User: Which surface of the target does this nanobody cover? The target is a phosphoribosylglycinamide formyltransferase from Campylobacterales, possibly just one domain of it.

Target sequence: MVVKKLAVLFSGSGSNLEAILQKLHGKVFGETKIEVVLTLSNKADAGGIAKAAKFGLQSVILNHKDFASREEFDAALVREIEKSGAELTVLAGFMRILTPVFTSRVRAINLHPSLLPLFKGAHA

Starting nanobody: EVQLVESGGGLVQTGDSLRLSCAASGSLSDFLAAAWFRQAPGKQRELVARVIIDGTTNYADFAKVRFTISRDTAKQTVYLQMSSLRPEDTAVYYCAVKGLVNEYWGQGTQVTVSS

Modelled complex:
Amino acid sequence: MVVKKLAVLFSGSGSNLEAILQKLHGKVFGETKIEVVLTLSNKADAGGIAKAAKFGLQSVILNHKDFASREEFDAALVREIEKSGAELTVLAGFMRILTPVFTSRVRAINLHPSLLPLFKGAHA
Amino acid sequence: EVQLVESGGGLVQTGDSLRLSCAASGSLSDFLAAAWFRQAPGKQRELVARVIIDGTTNYADFAKVRFTISRDTAKQTVYLQMSSLRPEDTAVYYCAVKGLVNEYWGQGTQVTVSS
Repeated sequence: MVVKKLAVLFSGSGSNLEAILQKLHGKVFGETKIEVVLTLSNKADAGGIAKAAKFGLQSVILNHKDFASREEFDAALVREIEKSGAELTVLAGFMRILTPVFTSRVRAINLHPSLLPLFKGAHA
Repeated sequence: EVQLVESGGGLVQTGDSLRLSCAASGSLSDFLAAAWFRQAPGKQRELVARVIIDGTTNYADFAKVRFTISRDTAKQTVYLQMSSLRPEDTAVYYCAVKGLVNEYWGQGTQVTVSS
């Protein structure tokens, strides 16, 4: 049994976060158990915070406005993700443009890929 | 392990409808997203439509009115319903599925729309 640890980042209502928690969190697929170990929002009023709480997850809140730069905010994101032990980060309505401080250090999937491609093989 | 197989393509006339199907073999219950792409000769592969885990869909501008993506999770199948087909829709259509670990692509199915 291998545990795959996820972080989920969101900014709003958390419909994708809720779907991930309902369909994936705590579930076993083959020899792999999926475990969400971090939920994180850049907005203290995001509806997804309450959705995560229903699954016993208290969200970390990092308000990007408390940081002097995008890079400083992204460094704080990386620190929280590393502290959580997450191996993969899911951007689930996370509405921040991420810098190389984040993208060079964190393996992430963006469910709303207006800024990052969801399917890497699409550009051949 | 997991293979995606497209079907439903073929030669049709302008104005016709087609339904493309993409069936997954093996277990695929960790879906994050599914999509249809197309590639015409000499062009880059382009998104047609996608659906993500909460049911939200997105469509390319050319597809917004005429095409519908859907997913049957129990059958592990993704559909693209195409209506009012035009010669410029002629392309190989590929389905793709994004899981937590892996990204899967089908081999493609040809759609040819004659005038």

Advisor: It covers a largely hydrophobic surface formed by the target's helix from Ser15 to Leu24, strand residues such as Leu6, Ile34 and Ile109, and loops carrying Phe29, Leu111 and Leu118 to Ala122. Numbering is sequential along each chain, without an antibody scheme. All structures and outcomes here come from computation, not experiment. Each variant is compared with the parent, the best design up to that point.

User: The binder's Leu100, in CDR3, packs against the target's Leu6, Leu24, Ile34 and Leu88. Does p.Leu100Val disrupt association?

Advisor: No, association is predicted to be promoted, and this variant becomes the parent. Valine keeps only the target's Leu6 and Ile34. Elsewhere, binder Ile52 gains target Leu111, while binder Leu32 leaves target Ile109 and binder Ile53 loses a backbone hydrogen bond to target Lys23. The contacts do not explain the gain, though a smaller side chain may seat more easily.

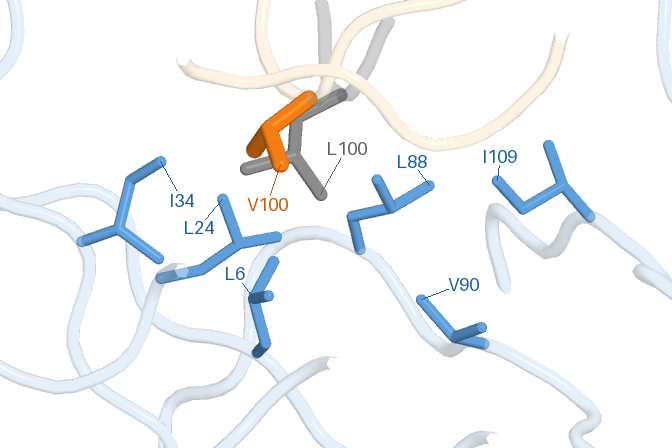
The p.Leu100Val site near target Leu6, Leu24, Ile34 and Leu88, with the old side chain gray, the new one orange and target residues blue. The close-ups each come from a single predicted structure, whose polar contacts are dashed; the text counts only contacts that most of the models share.

User: In the binder's CDR2, Ile52 touches target Asn16 and Leu111, while Thr57 has no steady contact. How should p.Ile52Leu with p.Thr57Ile rank against the parent?

Advisor: Level with it in predicted binding, so the parent stays. Leu52 keeps only target Leu111, and Ile57 makes no lasting contact. Binder Leu32 gains target Ile20 and the hydrogen bond to target Lys23 returns, so small gains and losses may cancel.

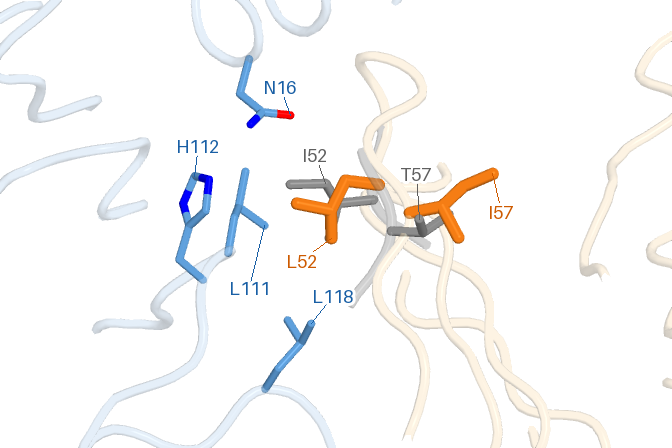
The p.Ile52Leu and p.Thr57Ile mutations, with target Asn16 and Leu111.

User: Binder Arg50, in CDR2, hydrogen-bonds to the backbone of target Leu111 and rests on Leu118. Binder Glu103, in CDR3, lies against target Phe119 and Lys120, bonding to the latter's backbone. Is p.Arg50Gln with p.Glu103Ser harmful or helpful?

Advisor: Very harmful in the prediction, which no longer places the binder reliably. Both replacements are shorter and uncharged, so they may fall short of the target's backbone, but their effects cannot be separated.

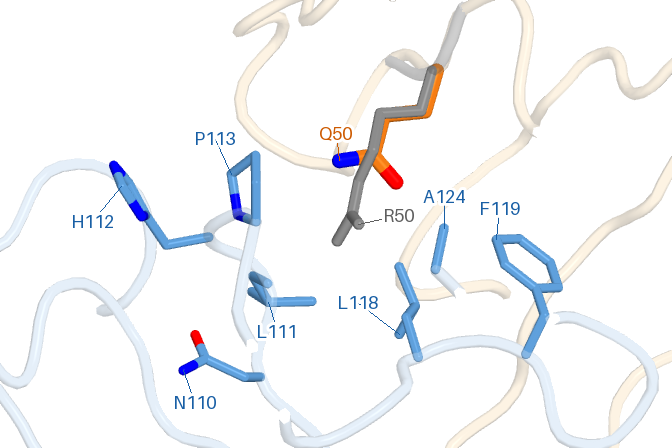
The p.Arg50Gln site overlaid on the parent's pose, with target Leu111, Pro113 and Leu118.

User: I wonder how p.Ile52Phe with p.Val97Ile affects recognition. Binder Ile52 contacts target Asn16 and Leu111, and Val97, in CDR3, only grazes target Phe119.

Advisor: Predicted recognition looks essentially the same, and the parent stays. Phe52 keeps target Leu111 but not Asn16, Ile97 remains marginal, and binder Leu32 picks up target Ile20. Position 52 seems to accommodate hydrophobic side chains of different shapes.

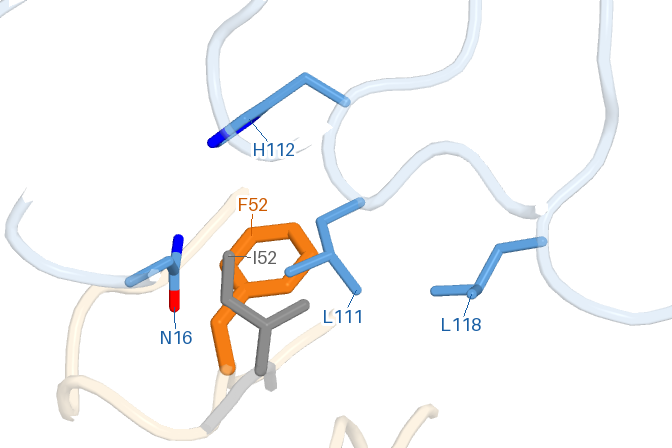
The p.Ile52Phe site, with target Asn16, Leu111 and His112.

User: Binder Lys98, in CDR3, lies against target Leu118 and Phe119. What happens to binding with p.Lys98Glu?

Advisor: It is predicted to fall sharply. Glutamate still touches both residues and adds target Ile109, but binder Glu103 loses its hydrogen bond to the target's Lys120 backbone. A carboxylate probably sits poorly against these hydrophobic residues, and it may also repel Glu103. Touching more of the target need not help.

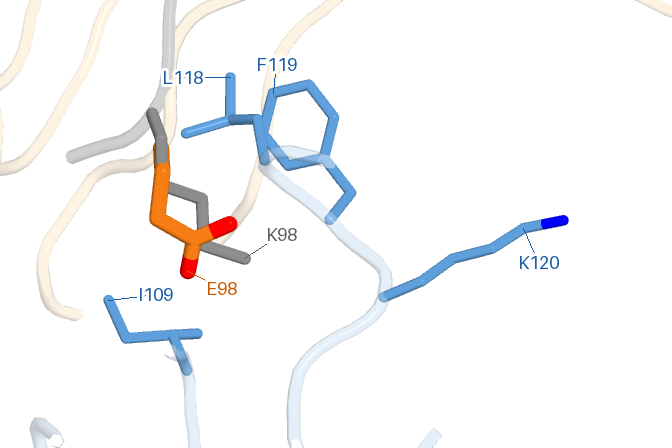
The p.Lys98Glu site, with target Ile109, Leu118, Phe119 and Lys120.

User: Does p.Val97Ile together with p.Lys98Glu disrupt association? In the parent, Val97 brushes target Phe119, and Lys98 rests on that ring and on Leu118.

Advisor: Yes, predicted association is disrupted, though less severely than with p.Lys98Glu alone. Ile97 still just brushes target Phe119, Glu98 keeps only that ring, and binder Trp105 now reaches it too. Isoleucine appears to soften the loss, but both variants suggest that glutamate does not suit position 98.

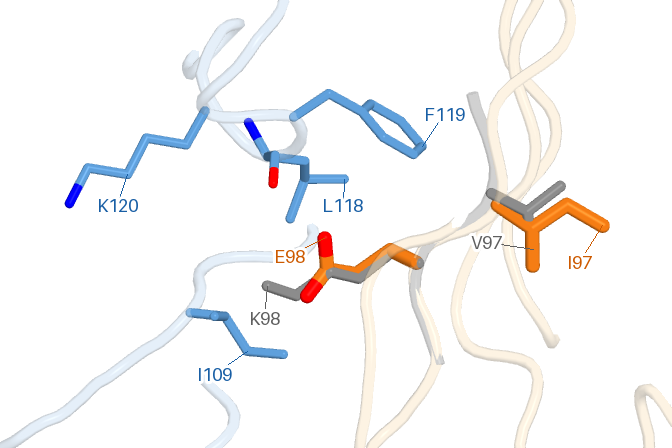
The p.Val97Ile and p.Lys98Glu mutations, with target Leu118 and Phe119.

User: Binder Ile53, in CDR2, sits against the target helix at Asn16, Ala19, Ile20, Lys23 and Leu24, and Glu103 holds the target's Phe119 and Lys120. How should p.Ile53Leu with p.Glu103Asp rank?

Advisor: Far below the parent in predicted binding, with no dependable pose. Both mutations look conservative, yet leucine branches at a different carbon and aspartate has a shorter reach. Either or both could spoil a close fit.

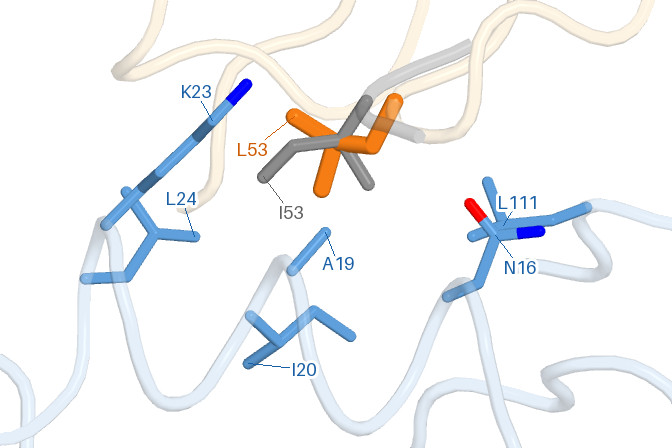
The p.Ile53Leu site, with target Asn16, Ala19, Ile20, Lys23 and Leu24.

User: Binder Leu32, in CDR1, makes only light contact with target Ile20, Leu24, Ile109 and Leu111. Is p.Leu32Gln harmful or helpful?

Advisor: It is predicted to be very harmful, leaving the binder's placement uncertain. All those target neighbours are hydrophobic, so a polar amide would probably lose its water without finding a hydrogen-bond partner. Even a lightly touching residue can matter.

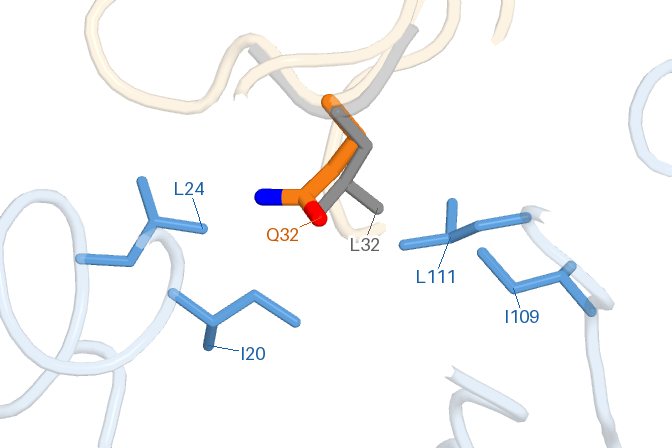
The p.Leu32Gln site overlaid on the parent's pose, with target Ile20, Leu24, Ile109 and Leu111.

User: Could you help me understand how p.Ala34Phe with p.Ile53Trp affects recognition? Binder Ala34, in CDR1, hardly reaches target Phe119, while Ile53 lies along the target helix.

Advisor: Predicted recognition suffers badly, and no credible complex emerges. Tryptophan may be too bulky for the helix face, and phenylalanine may crowd the binder's own structure. This variant cannot tell those possibilities apart.

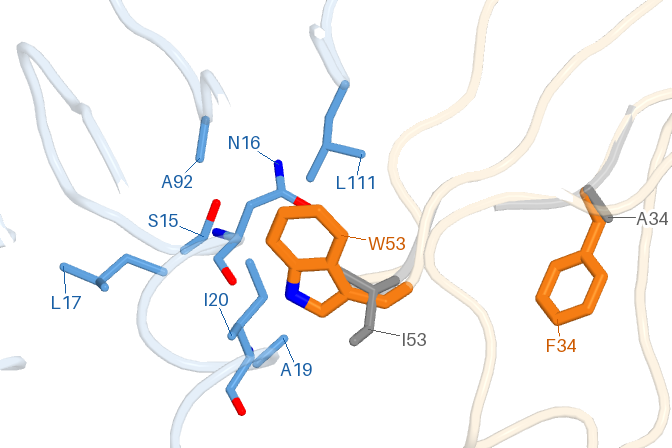
The p.Ala34Phe and p.Ile53Trp mutations overlaid on the parent's pose, with target Asn16, Ala19 and Ile20.

User: What happens to binding with p.Ile53Val alone, given that binder Ile53 spans the target helix from Asn16 to Leu24?

Advisor: It is expected to go down. Valine retains target Asn16 and Ala19 but loses Ile20, Lys23 and Leu24, although binder Leu32 gains Ile20. Isoleucine's extra carbon seems necessary to cover the helix face.

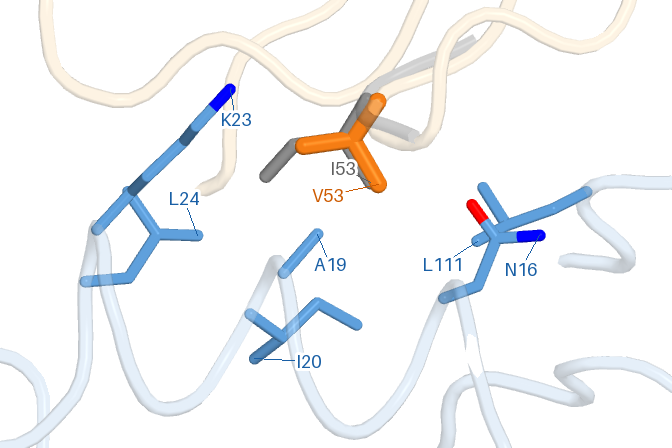
The p.Ile53Val site, with target Asn16, Ala19, Ile20, Lys23 and Leu24.

User: Binder Asp30, in CDR1, rests on target Phe29, and Ile52 on target Asn16 and Leu111. Does p.Asp30Gly with p.Ile52Leu disrupt association?

Advisor: No, predicted association is strongly promoted, and this becomes the parent, with Val100 retained. Gly30 skims target Leu24, Phe29 and Ile34, while Leu52 keeps both contacts. Binder Leu32 gains target Ile20, Ile53 regains its backbone bond to target Lys23, and binder Ser29 eases off target Phe29. Removing a charge beside hydrophobic residues, or freeing the loop, could help. The earlier neutral pair containing p.Ile52Leu hints at glycine's importance, but neither mutation appears alone.

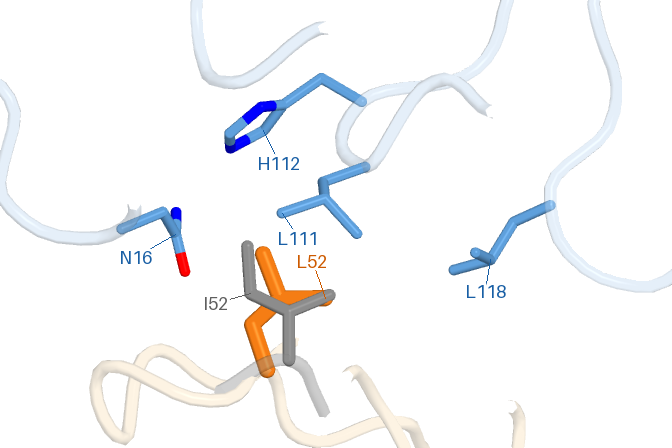
The p.Ile52Leu site, with target Asn16, Leu111 and Leu118.

User: Binder Ser29, in CDR1, now only grazes target Phe29 and Ile34. How should p.Ser29Tyr rank?

Advisor: Below the new parent in predicted binding. Tyrosine packs against target Phe29 and Thr32, but binder Leu52 loses target Asn16. The ring may gain its local contacts by nudging the binder out of position.

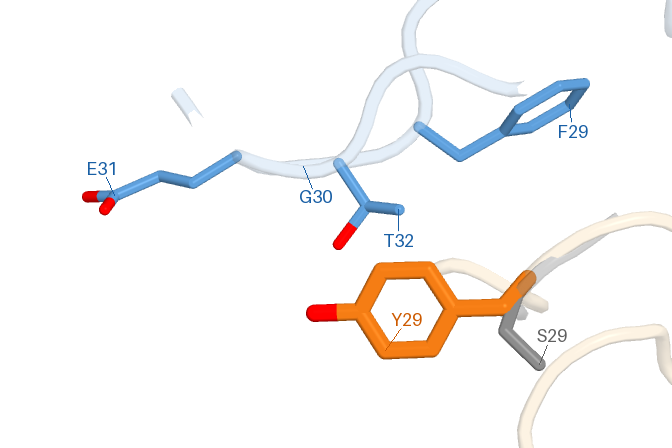
The p.Ser29Tyr site, with target Phe29, Gly30 and Thr32.

User: Binder Ala96, in CDR3, touches target Phe119. Is p.Ala96Leu harmful or helpful?

Advisor: Harmful, according to the prediction. Leucine makes no steady target contact, binder Ala35 and Lys98 lose target Phe119, and binder Phe37 loses target Ala122. Binder Arg45 meets Phe119 instead. The small alanine probably leaves room for that ring, which leucine displaces.

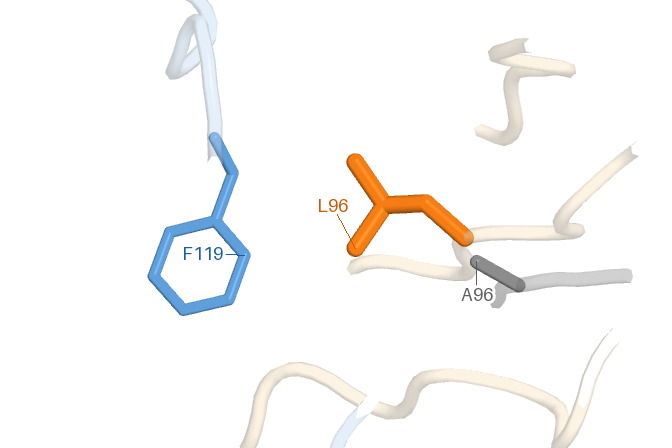
The p.Ala96Leu site, with target Phe119.

User: I wonder what p.Ile53Asp does to recognition. Binder Ile53 covers the target helix and forms a backbone hydrogen bond to Lys23.

Advisor: Recognition is predicted to suffer greatly, with no reliable pose. Although target Lys23 offers a positive charge nearby, aspartate would face the hydrophobic Ala19, Ile20 and Leu24. Lost packing and a buried charge probably outweigh any attraction.

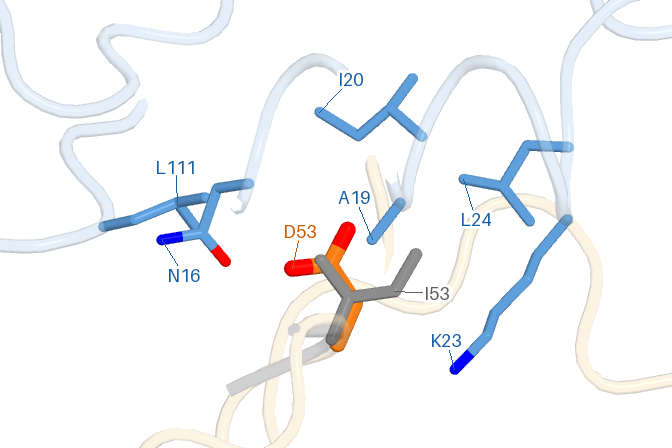
The p.Ile53Asp site overlaid on the parent's pose, with target Ala19, Ile20, Lys23 and Leu24.

User: What happens to binding with p.Ile53Gln plus p.Ala96Phe? The binder's old residues contact the target's helix and Phe119, respectively.

Advisor: It likely drops steeply, and the model finds no convincing placement. Glutamine brings polarity to the helix face, while phenylalanine may occupy the space that target Phe119 needs. Both ideas fit the single mutations at these positions, but the loss cannot be apportioned.

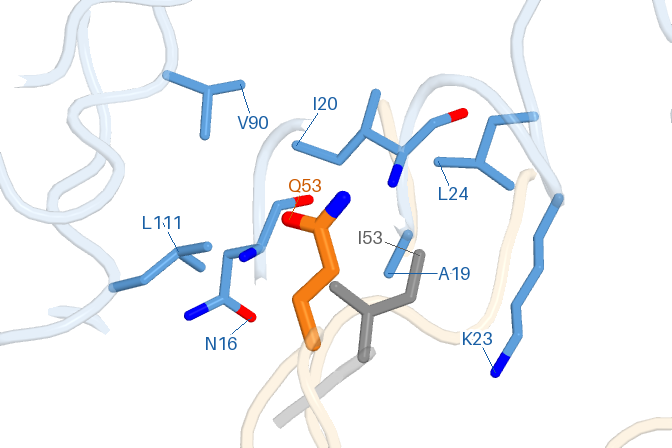
The p.Ile53Gln site overlaid on the parent's pose, with target Ala19, Ile20, Lys23 and Leu24.

User: Binder Ser27, in CDR1, just brushes target Gly30. Does p.Ser27Pro disrupt association?

Advisor: Yes, association is predicted to weaken. Proline has no lasting target contact, binder Leu52 loses target Asn16, and binder Lys98 loses target Leu118. Proline's restricted backbone may reshape CDR1 and shift the whole binder.

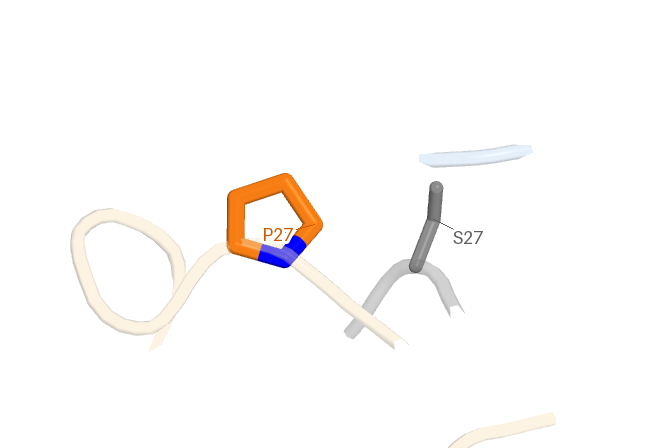
The p.Ser27Pro site with the parent overlaid on the variant's pose, and no target residue near enough to draw.

User: Binder Asp54, in CDR2, hydrogen-bonds to target Ser15 and Asn16. Binder Glu103 rests on target Phe119 and bonds to the backbone of Lys120 and Gly121. How should p.Asp54His with p.Glu103Met rank?

Advisor: Far below the parent in predicted binding, with no trustworthy pose. The pair removes a hydrogen-bonding carboxylate from each of two separate patches. Methionine cannot readily replace those bonds and histidine has a different geometry, though neither mutation is isolated.

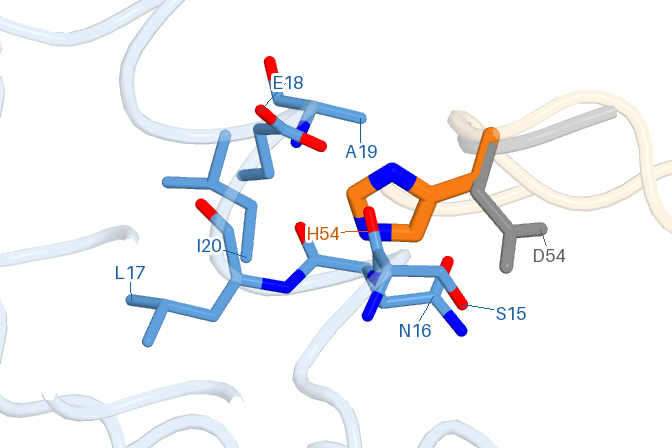
The p.Asp54His site overlaid on the parent's pose, with target Ser15, Asn16 and Ala19.

User: Which design is best overall, and what does this target want?

Advisor: The best carries p.Asp30Gly, p.Ile52Leu and p.Leu100Val. It is predicted to bind far better than the start, with a confidently modelled interface.

Final nanobody: EVQLVESGGGLVQTGDSLRLSCAASGSLSGFLAAAWFRQAPGKQRELVARVLIDGTTNYADFAKVRFTISRDTAKQTVYLQMSSLRPEDTAVYYCAVKGVVNEYWGQGTQVTVSS

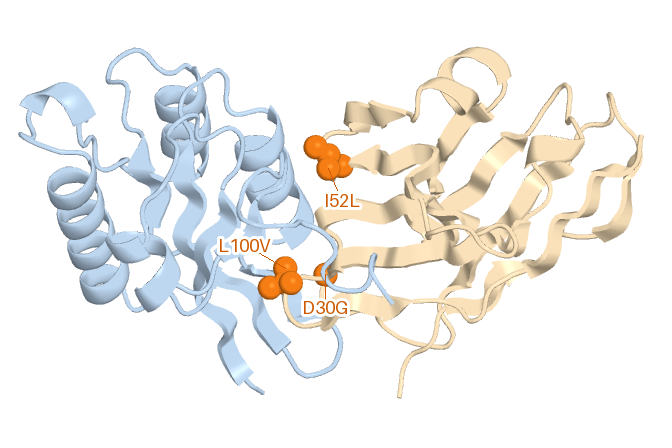
The final complex, with the target pale blue, the binder pale orange and the side chains that differ from the start as orange spheres.

The predictions favor closely fitted hydrophobic side chains on the binder: Ile53 on the target helix, Leu32 beside target Ile20, and the compact Val100 against target Leu6 and Ile34. Binder position 52, facing target Leu111, seems more tolerant, and Gly30 with Leu52 is the favored pairing. Around target Phe119, they favor a small Ala96 and a long Lys98, alongside the binder's unchanged Ala35 and Phe37.

They also favor keeping the binder's Arg50, Asp54 and Glu103, the last two hydrogen-bonding to target Ser15 and Asn16 and to the Lys120 and Gly121 backbone. That evidence is weaker, since each changes only in pairs. On the binder, they disfavor polar residues at 32 or 53, shortening Ile53, glutamate at 98, extra bulk at 29 or 96, and proline at 27.